The target was the human UPF0598 protein C8orf82.

Target sequence: MWPPCGTLRTLALARSRGARACSGDGGVSYTQGQSPEPRTREYFYYVDHQGQLFLDDSKMKNFITCFKDPQFLVTFFSRLRPNRSGRYEAAFPFLSPCGRERNFLRCEDRPVVFTHLLTADHGPPRLSYCGGGEALAVPFEPARLLPLAANGRLYHPAPERAGGVGLVRSALAFELSACFEYGPGAPALPSHVRWQGRRLALTMDLAPLLLAARSP

Starting minibinder sequence: QKELYLDFKIAAERQLIRAYMKGNEKGIEIFKEILEELFEDSDNLDPIVELVEKYAGFPNFDSDEFLDLVEEYKKNK

Structure prediction before any mutation:
């Protein structure tokens, strides 16, 4: 406790009781900035299918209300891991520790959403995610692209700490789908991808991981 | 110092977003001012602490998220 009287200490006492409890779309009760133990604050976030990060209790989830600071986004997603804190694990399956903050994350689809294909003069192409540019990127593995017929979405390997599989956002998925070749059958399903002059069979090895992740 | 700077910036951005959601026009002004000051000098947080203290008595200013940060900054001075 601070020995001298300060305006912030007086207001903190008065305002802590006025903090609003919020219930996001996850159906659980929390307060943004809550402190269940000393020196820890908890915040609750949502990532949409476009890879935009919001406060979970934001009633407007659009470009105006998403987080935009590049340093925060890189820190948040680079530290993202499964929520094993013992708190809110069912509603918020991921956690990003950031200093004194325990940042819970739930997502519309996957916590990693690939937004751009990054190309360079040398070296393999990379996919960047969640607005992080080169700092949040993985090698592009075209043979491991996984189209899911049930929802029409496209998936790609992501860091294992963030669930191992990420969503390719719709605009990027549309561009990449032009590279698919379809097998026989009804309906015809993608069987190969043509990339940089090569014809690669789709491995489908992400399917078990994706199906496990989608089973709440 | 760099981590504390980032912590102030994140807290201010969260407050700005909440001010926007509530239609809190005064809050929007306050947190934009704080963020602008943070862009000008990342090594000296005295002006930020002064702004937080200046606005601490205003309606719709939530100082709870800043309190621990201000306390930590003053302890390390």
């Amino acid at each position: 406790m601070w020995p001298p009287c300060g305006t912030l200490r007086t207001l903190a006492l008065a305002r802590s009781r006025g903090a609003r409890a919020c219930s996001g779309d996850g159906g659980v009760s929390y307060t943004q900035g809550q402190s269940p133990e000393p020196r820890t604050r908890e915040y609750f976030y949502y990532v949409d299918h476009q890879g935009q990060l919001f406060l979970d209790d934001s009633k407007m989830k659009n470009f105006i209300t998403c987080f935009k600071d590049p340093q925060f986004l890189v820190t948040f997603f680079s530290r993202l891991r499964p929520n094993r804190s013992g708190r809110y694990e069912a509603a918020f399956p991921f956690l990003s520790p950031c200093g004194r903050e325990r940042n819970f994350l739930r997502c519309e689809d996957r916590p990693v959403v690939f937004t751009h294909l990054l190309t360079a003069d040398h070296g393999p192409p990379r996919l960047s995610y969640c607005g992080g540019g080169e700092a949040l990127a993985v090698p592009f593995e075209p043979a491991r692209l996984l189209p899911l017929a049930a929802n029409g979405r496209l998936y790609h390997p992501a860091p294992e700490r963030a669930g191992g599989v990420g969503l390719v956002r719709s605009a990027l998925a549309f561009e990449l789908s032009a590279c698919f070749e379809y097998g026989p059958g009804a309906p015809a399903l993608p069987s190969h991808v043509r990339w940089q002059g090569r014809r690669l069979a789709l491995t489908m090895d992400l399917a078990p991981l994706l199906l496990a992740a989608r089973s709440p | 110092q760099k981590e504390l700077y980032l912590d102030f910036k994140i807290a201010a951005e969260r407050q700005l977003i909440r001010a926007y959601m509530k239609g809190n026009e005064k809050g929007i002004e306050i947190f934009k001012e704080i963020l602008e000051e943070l862009f000008e000098d990342s090594d000296n947080l005295d002006p930020i602490v002064e702004l937080v203290e200046k606005y601490a008595g205003f309606p719709n200013f939530d100082s709870d998220e800043f309190l621990d940060l201000v306390e930590e900054y003053k302890k390390n001075k």

All structures and binding outcomes described here were predicted by computation, and none was measured experimentally.

The first variant, with alanine in place of Val70 in binder helix 4, ranked level with the starting design. Neither could be placed reliably on the target, so their contacts could not be compared. The starting design remained the template, the best design so far and the basis for the next variant.

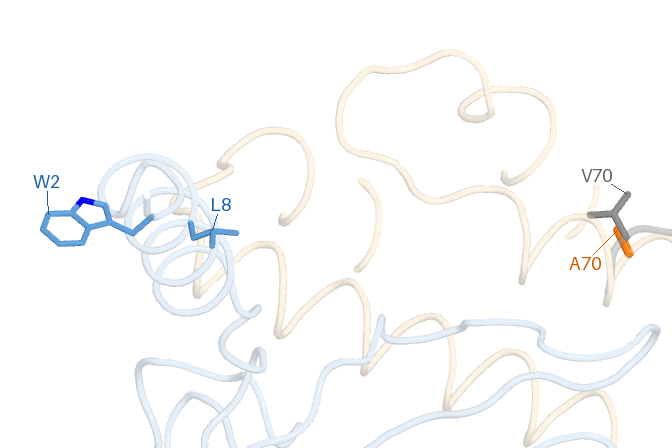
Alanine (orange) in place of binder Val70 (gray), with target Trp2 and Leu8 (blue). Throughout, dashed lines are the polar contacts of just the one model drawn; the text counts only contacts that most of the models share.

Asparagine in place of Glu13, in binder helix 1, was predicted to impair binding. The substitution shortened the side chain and removed its charge, but the binding mode stayed uncertain and offered no explanation. It was not kept.

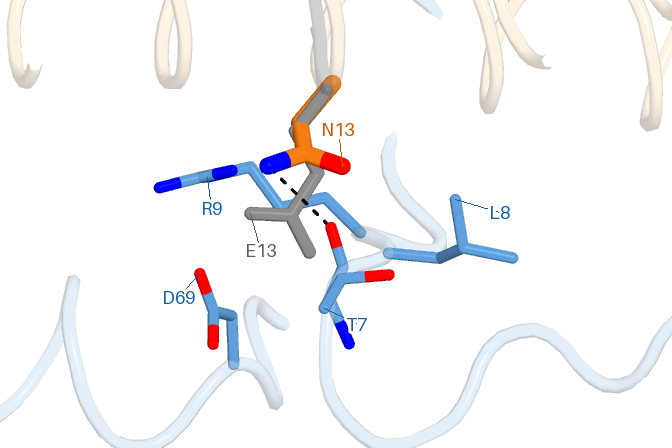
Asparagine in place of binder Glu13, with target Thr7, Leu8, Arg9 and Asp69 and the old binder overlaid on the new pose.

With phenylalanine in place of Asp7 in helix 1, the binder ranked far better. It now adopted a well-defined position, with Phe7 resting against target Cys98 and Gly99. An aromatic ring probably covered this patch better than a short carboxylate, which is costly to bury and could be repelled by nearby target Glu101. This variant became the template.

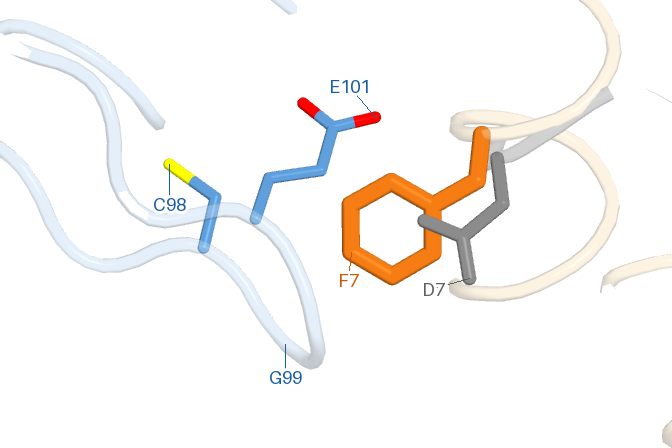
Phenylalanine in place of binder Asp7, with target Cys98, Gly99 and Glu101.

Leucine in place of Arg14 and phenylalanine in place of Met21, both in helix 1, were together predicted to impair binding severely. In the template, Arg14 hydrogen-bonded to target Tyr43 and Tyr45, lay against Tyr43, Leu55 and Phe67, and formed a salt bridge with Glu101, while binder Met21 touched target Ser58. The variant had no dependable binding mode and was dropped. Loss of the arginine network was a likely cause, although the two effects were not separated.

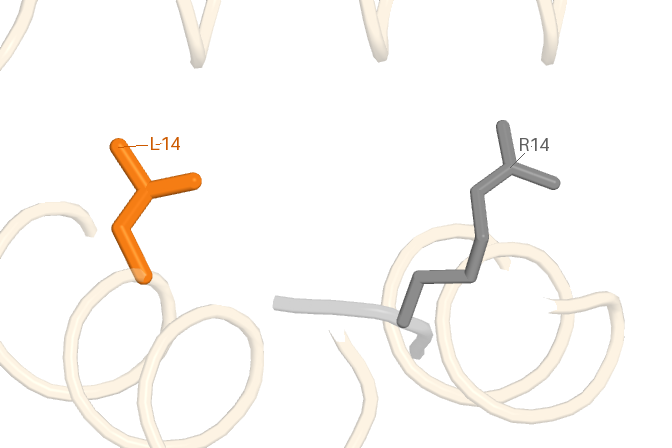
Leucine in place of binder Arg14, with the old binder overlaid on the new pose.

A variant carrying valine in place of Phe7 ranked worse. Valine touched target Cys98 and Glu101 but not Gly99. Binder Glu3 gained a hydrogen bond to the target Gly99 backbone, and binder Leu6 traded contact with target Phe72 for Cys98. Hydrophobicity alone seemed insufficient, perhaps because a small branched side chain covers less surface than a ring. Phe7 was retained.

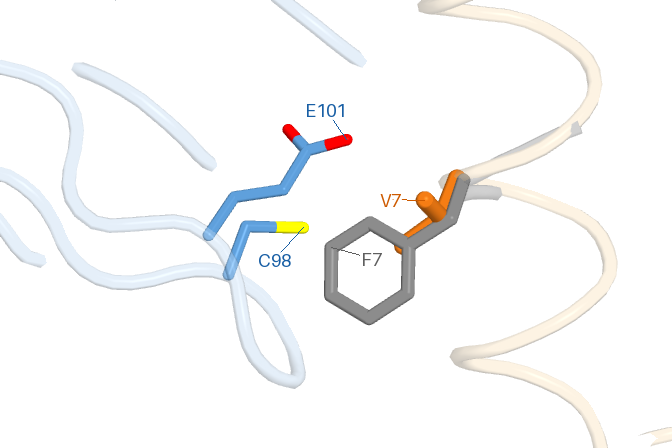
Valine in place of binder Phe7, with target Cys98 and Glu101 and the old binder overlaid on the new pose.

Glutamate in place of Phe7 was predicted to impair binding. It formed a salt bridge with target Arg100 and a hydrogen bond to that residue's backbone, but sat close to the like charge of Glu101. Hydrogen bonds from binder Asp64 and Glu65 to target Arg41 and Tyr43, respectively, were also lost. The new polar contacts apparently did not offset these costs and the missing ring, and the template stood.

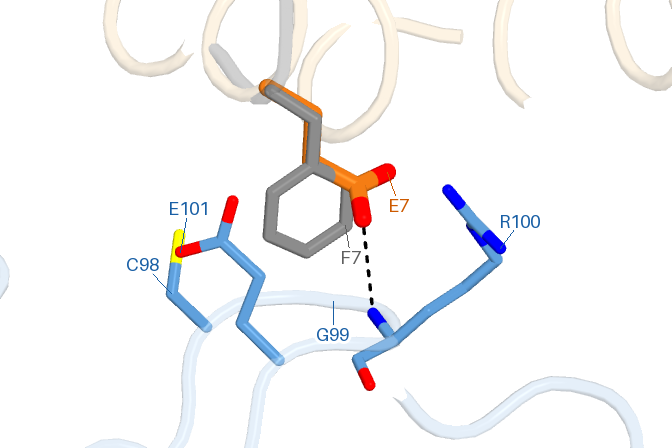
Glutamate in place of binder Phe7, with target Cys98, Gly99, Arg100 and Glu101 and the old binder overlaid on the new pose.

Glutamate in place of Asp64, in helix 4, left predicted binding essentially unchanged. Both residues hydrogen-bonded to target Arg41 through their backbone, which may explain why side-chain length mattered little. Elsewhere, a salt bridge formed between binder Arg18 and target Asp57, while that between binder Glu72 and target Arg100 disappeared. The substitution was not adopted.

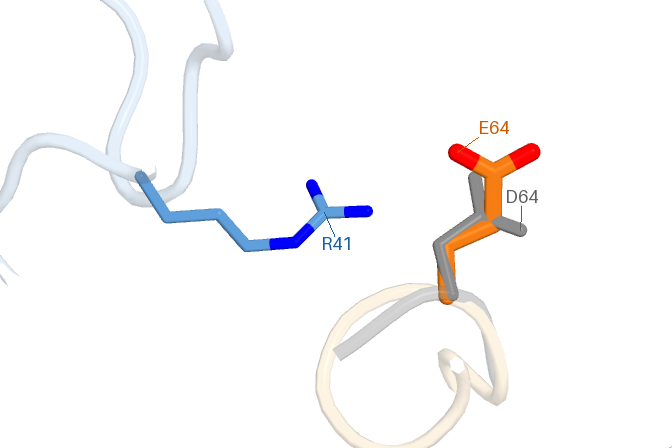
Glutamate in place of binder Asp64, with target Arg41.

With valine in place of Arg14, the design ranked far worse. Its position on the target became uncertain, and it was discarded. Valine lacks the reach, hydrogen-bond donors and charge with which arginine engaged target Tyr43, Tyr45 and Glu101, so this single substitution pointed to Arg14 as an anchor.

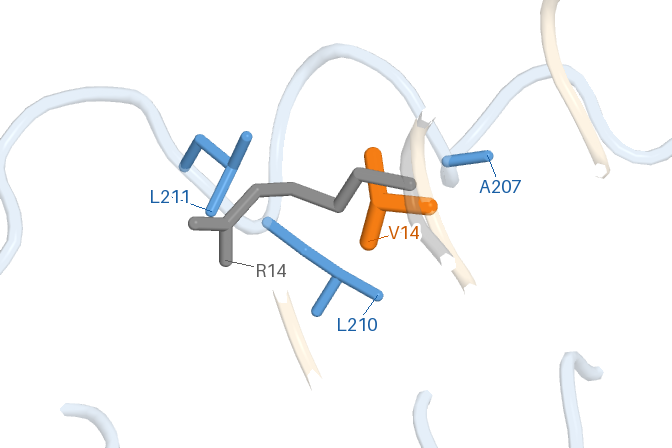
Valine in place of binder Arg14, with target Ala207, Leu210 and Leu211 and the old binder overlaid on the new pose.

Methionine in place of Glu13 was predicted to impair binding greatly. Glu13 had rested against target Phe67, near the like charge of Asp69. Methionine removed the binder's charge there, yet no reliable complex emerged. The position may need a polar tip, although there were no new contacts to confirm this. The template was unchanged.

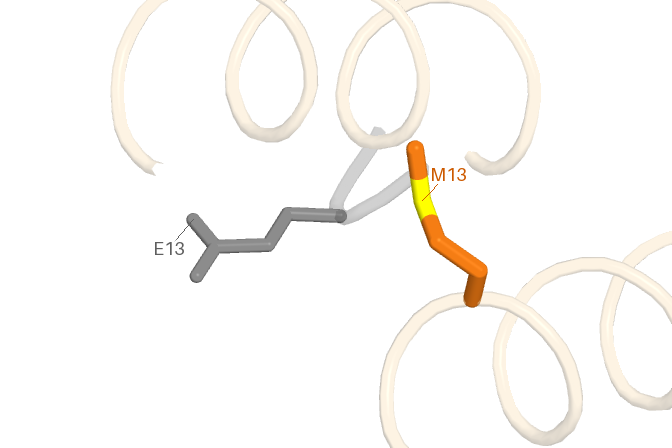
Methionine in place of binder Glu13, with the old binder overlaid on the new pose.

A variant combining glutamine in place of Glu13 with lysine in place of Arg18, both in helix 1, ranked better. Gln13 preserved the contact with target Phe67 and remained polar without placing a negative charge beside Asp69. Lys18 settled against target Leu55, whereas arginine had only grazed Gln32 and Leu55. Either change could have supplied the gain, and both entered the template.

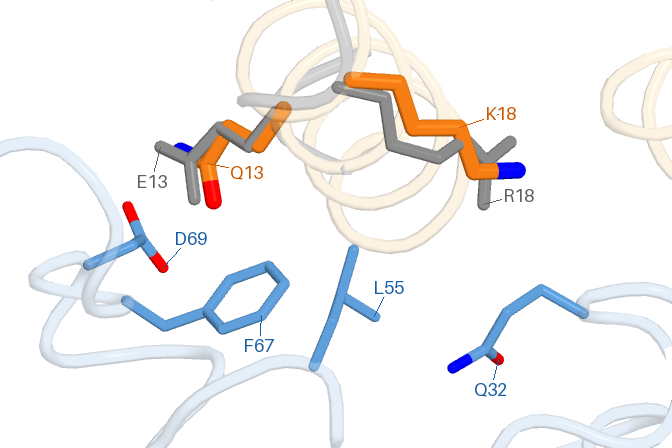
Glutamine and lysine in place of binder Glu13 and Arg18, with target Gln32, Leu55, Phe67 and Asp69 and the old binder overlaid on the new pose.

Phenylalanine in place of Leu6 and serine in place of Met21, toward opposite ends of helix 1, were predicted to improve binding. Phe6 met the same target residues as leucine, Gln71, Phe72 and Thr75, possibly filling the site more fully. Ser21 hydrogen-bonded to target Ser58, which methionine had simply leaned on. The binder also shifted, gaining a hydrogen bond from Gln13 to target Asp69 and losing a salt bridge from Glu3 to target Arg79. Both substitutions were carried forward, their separate contributions unresolved.

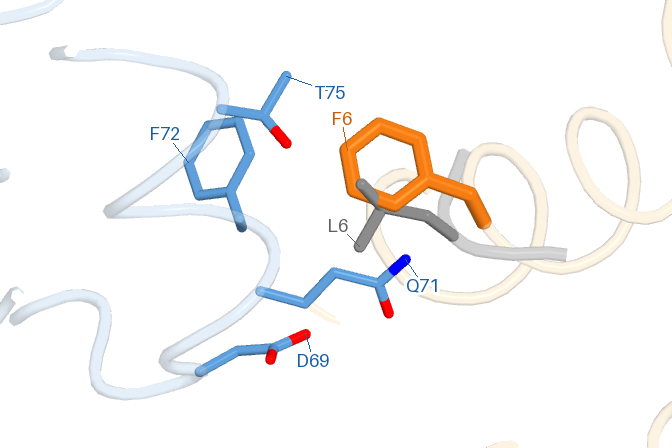
Phenylalanine in place of binder Leu6, with target Asp69, Gln71, Phe72 and Thr75.

The pairing of tyrosine in place of Phe6 with tryptophan in place of Glu65 ranked worse. Tyr6 kept the ring's contacts and added target Cys98. In helix 4, Trp65 spread over target Gln32, Gly33 and Tyr43 but lacked glutamate's hydrogen bond to Tyr43. Losing that bond or partly burying the tyrosine hydroxyl might have outweighed the added contact. Neither substitution was kept.

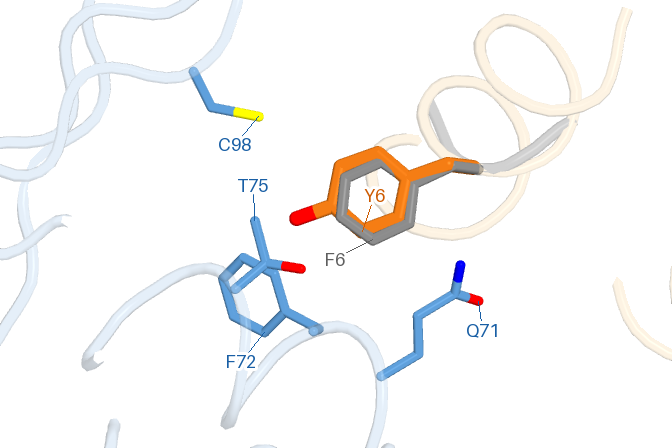
Tyrosine in place of binder Phe6, with target Gln71, Phe72, Thr75 and Cys98.

Alanine in place of Val70, made on the current template, was predicted to improve binding slightly. Neither residue made lasting contact with the target, so any effect was presumably indirect, perhaps a small resettling of helix 4. Binder Phe7 and Leu69 gained contact with target Arg100, and binder Glu65 now lay against target Arg41 instead of Tyr43, while still hydrogen-bonding to the latter. This variant became the template.

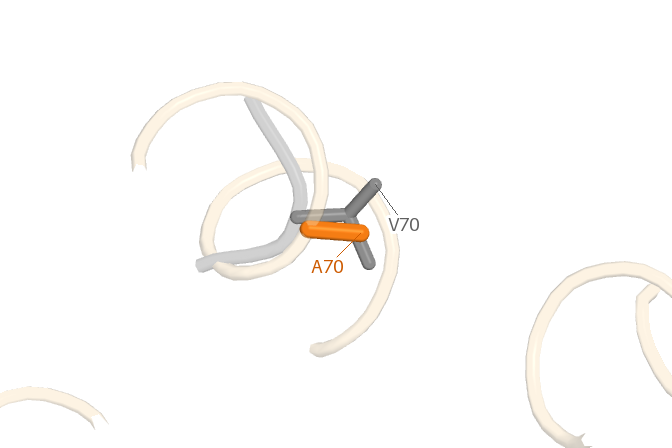
Alanine in place of binder Val70.

With aspartate in place of Phe7 and glutamate in place of Lys22, both in helix 1, the binder ranked far worse. The ring's contacts with target Cys98, Arg100 and Glu101 gave way to a negative charge near Glu101. Binder Phe6 and Lys18 lost contact with target Phe72 and Leu55, respectively, and Ser21 lost its hydrogen bond. Position 22 did not consistently touch the target in either form, making Asp7 the likelier cause, though it was not isolated. The variant was set aside.

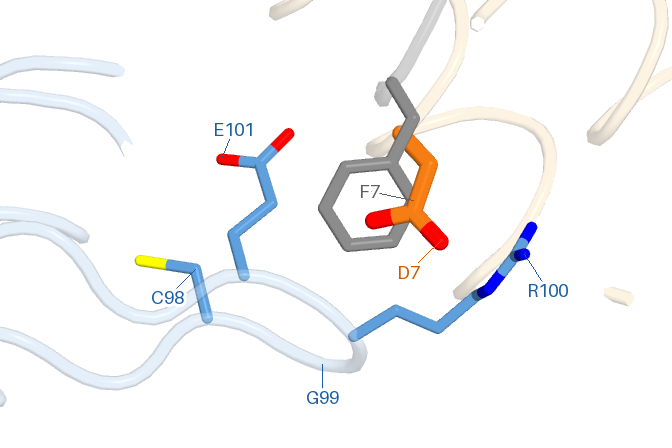
Aspartate in place of binder Phe7, with target Cys98, Gly99, Arg100 and Glu101.

Leucine in place of Gln13, together with serine in place of Glu65, was predicted to impair binding sharply. The template's Gln13 and Glu65 had hydrogen-bonded to target Asp69 and Tyr43, respectively, whereas the variant could not be positioned with confidence. A leucine side chain cannot make the former bond, and serine may be too short for the latter, so either could have contributed. Neither was retained.

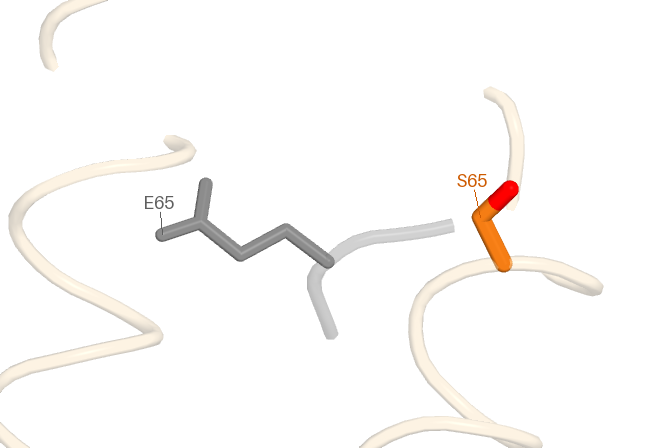
Serine in place of binder Glu65, with the old binder overlaid on the new pose.

The best design overall carried Phe6, Phe7, Gln13, Lys18, Ser21 and Ala70. It ranked far better than the starting design, and its interface was predicted with confidence.

Final sequence: QKELYFFFKIAAQRQLIKAYSKGNEKGIEIFKEILEELFEDSDNLDPIVELVEKYAGFPNFDSDEFLDLAEEYKKNK

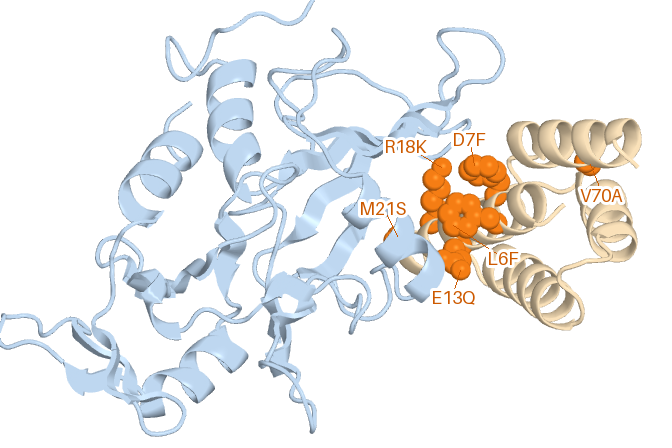
The final complex, with the target in pale blue, the binder in pale orange and side chains that differ from the start as orange spheres.

The predictions favored an interface carried by binder helix 1, anchored by an aromatic ring at position 7 against target Cys98, Arg100 and Glu101, and by arginine at position 14 engaging target Tyr43, Tyr45 and Glu101. Paired substitutions supported phenylalanine at 6 beside target Phe72, neutral but polar glutamine at 13 beside Asp69, lysine at 18 against Leu55, and serine at 21 bonded to Ser58. Binder Lys9, Ile10, Ile17 and Tyr20 also contacted the target but were never varied.

In helix 4, the favored design kept Glu65 hydrogen-bonded to target Tyr43, acidic Asp68 and Glu72 paired with target Arg41 and Arg100, and a small residue at 70. The predictions argued against small or acidic residues at 7 and aliphatic replacements for Arg14 or residue 13. Less certainly, because it was only altered alongside another position, they also argued against replacing Glu65.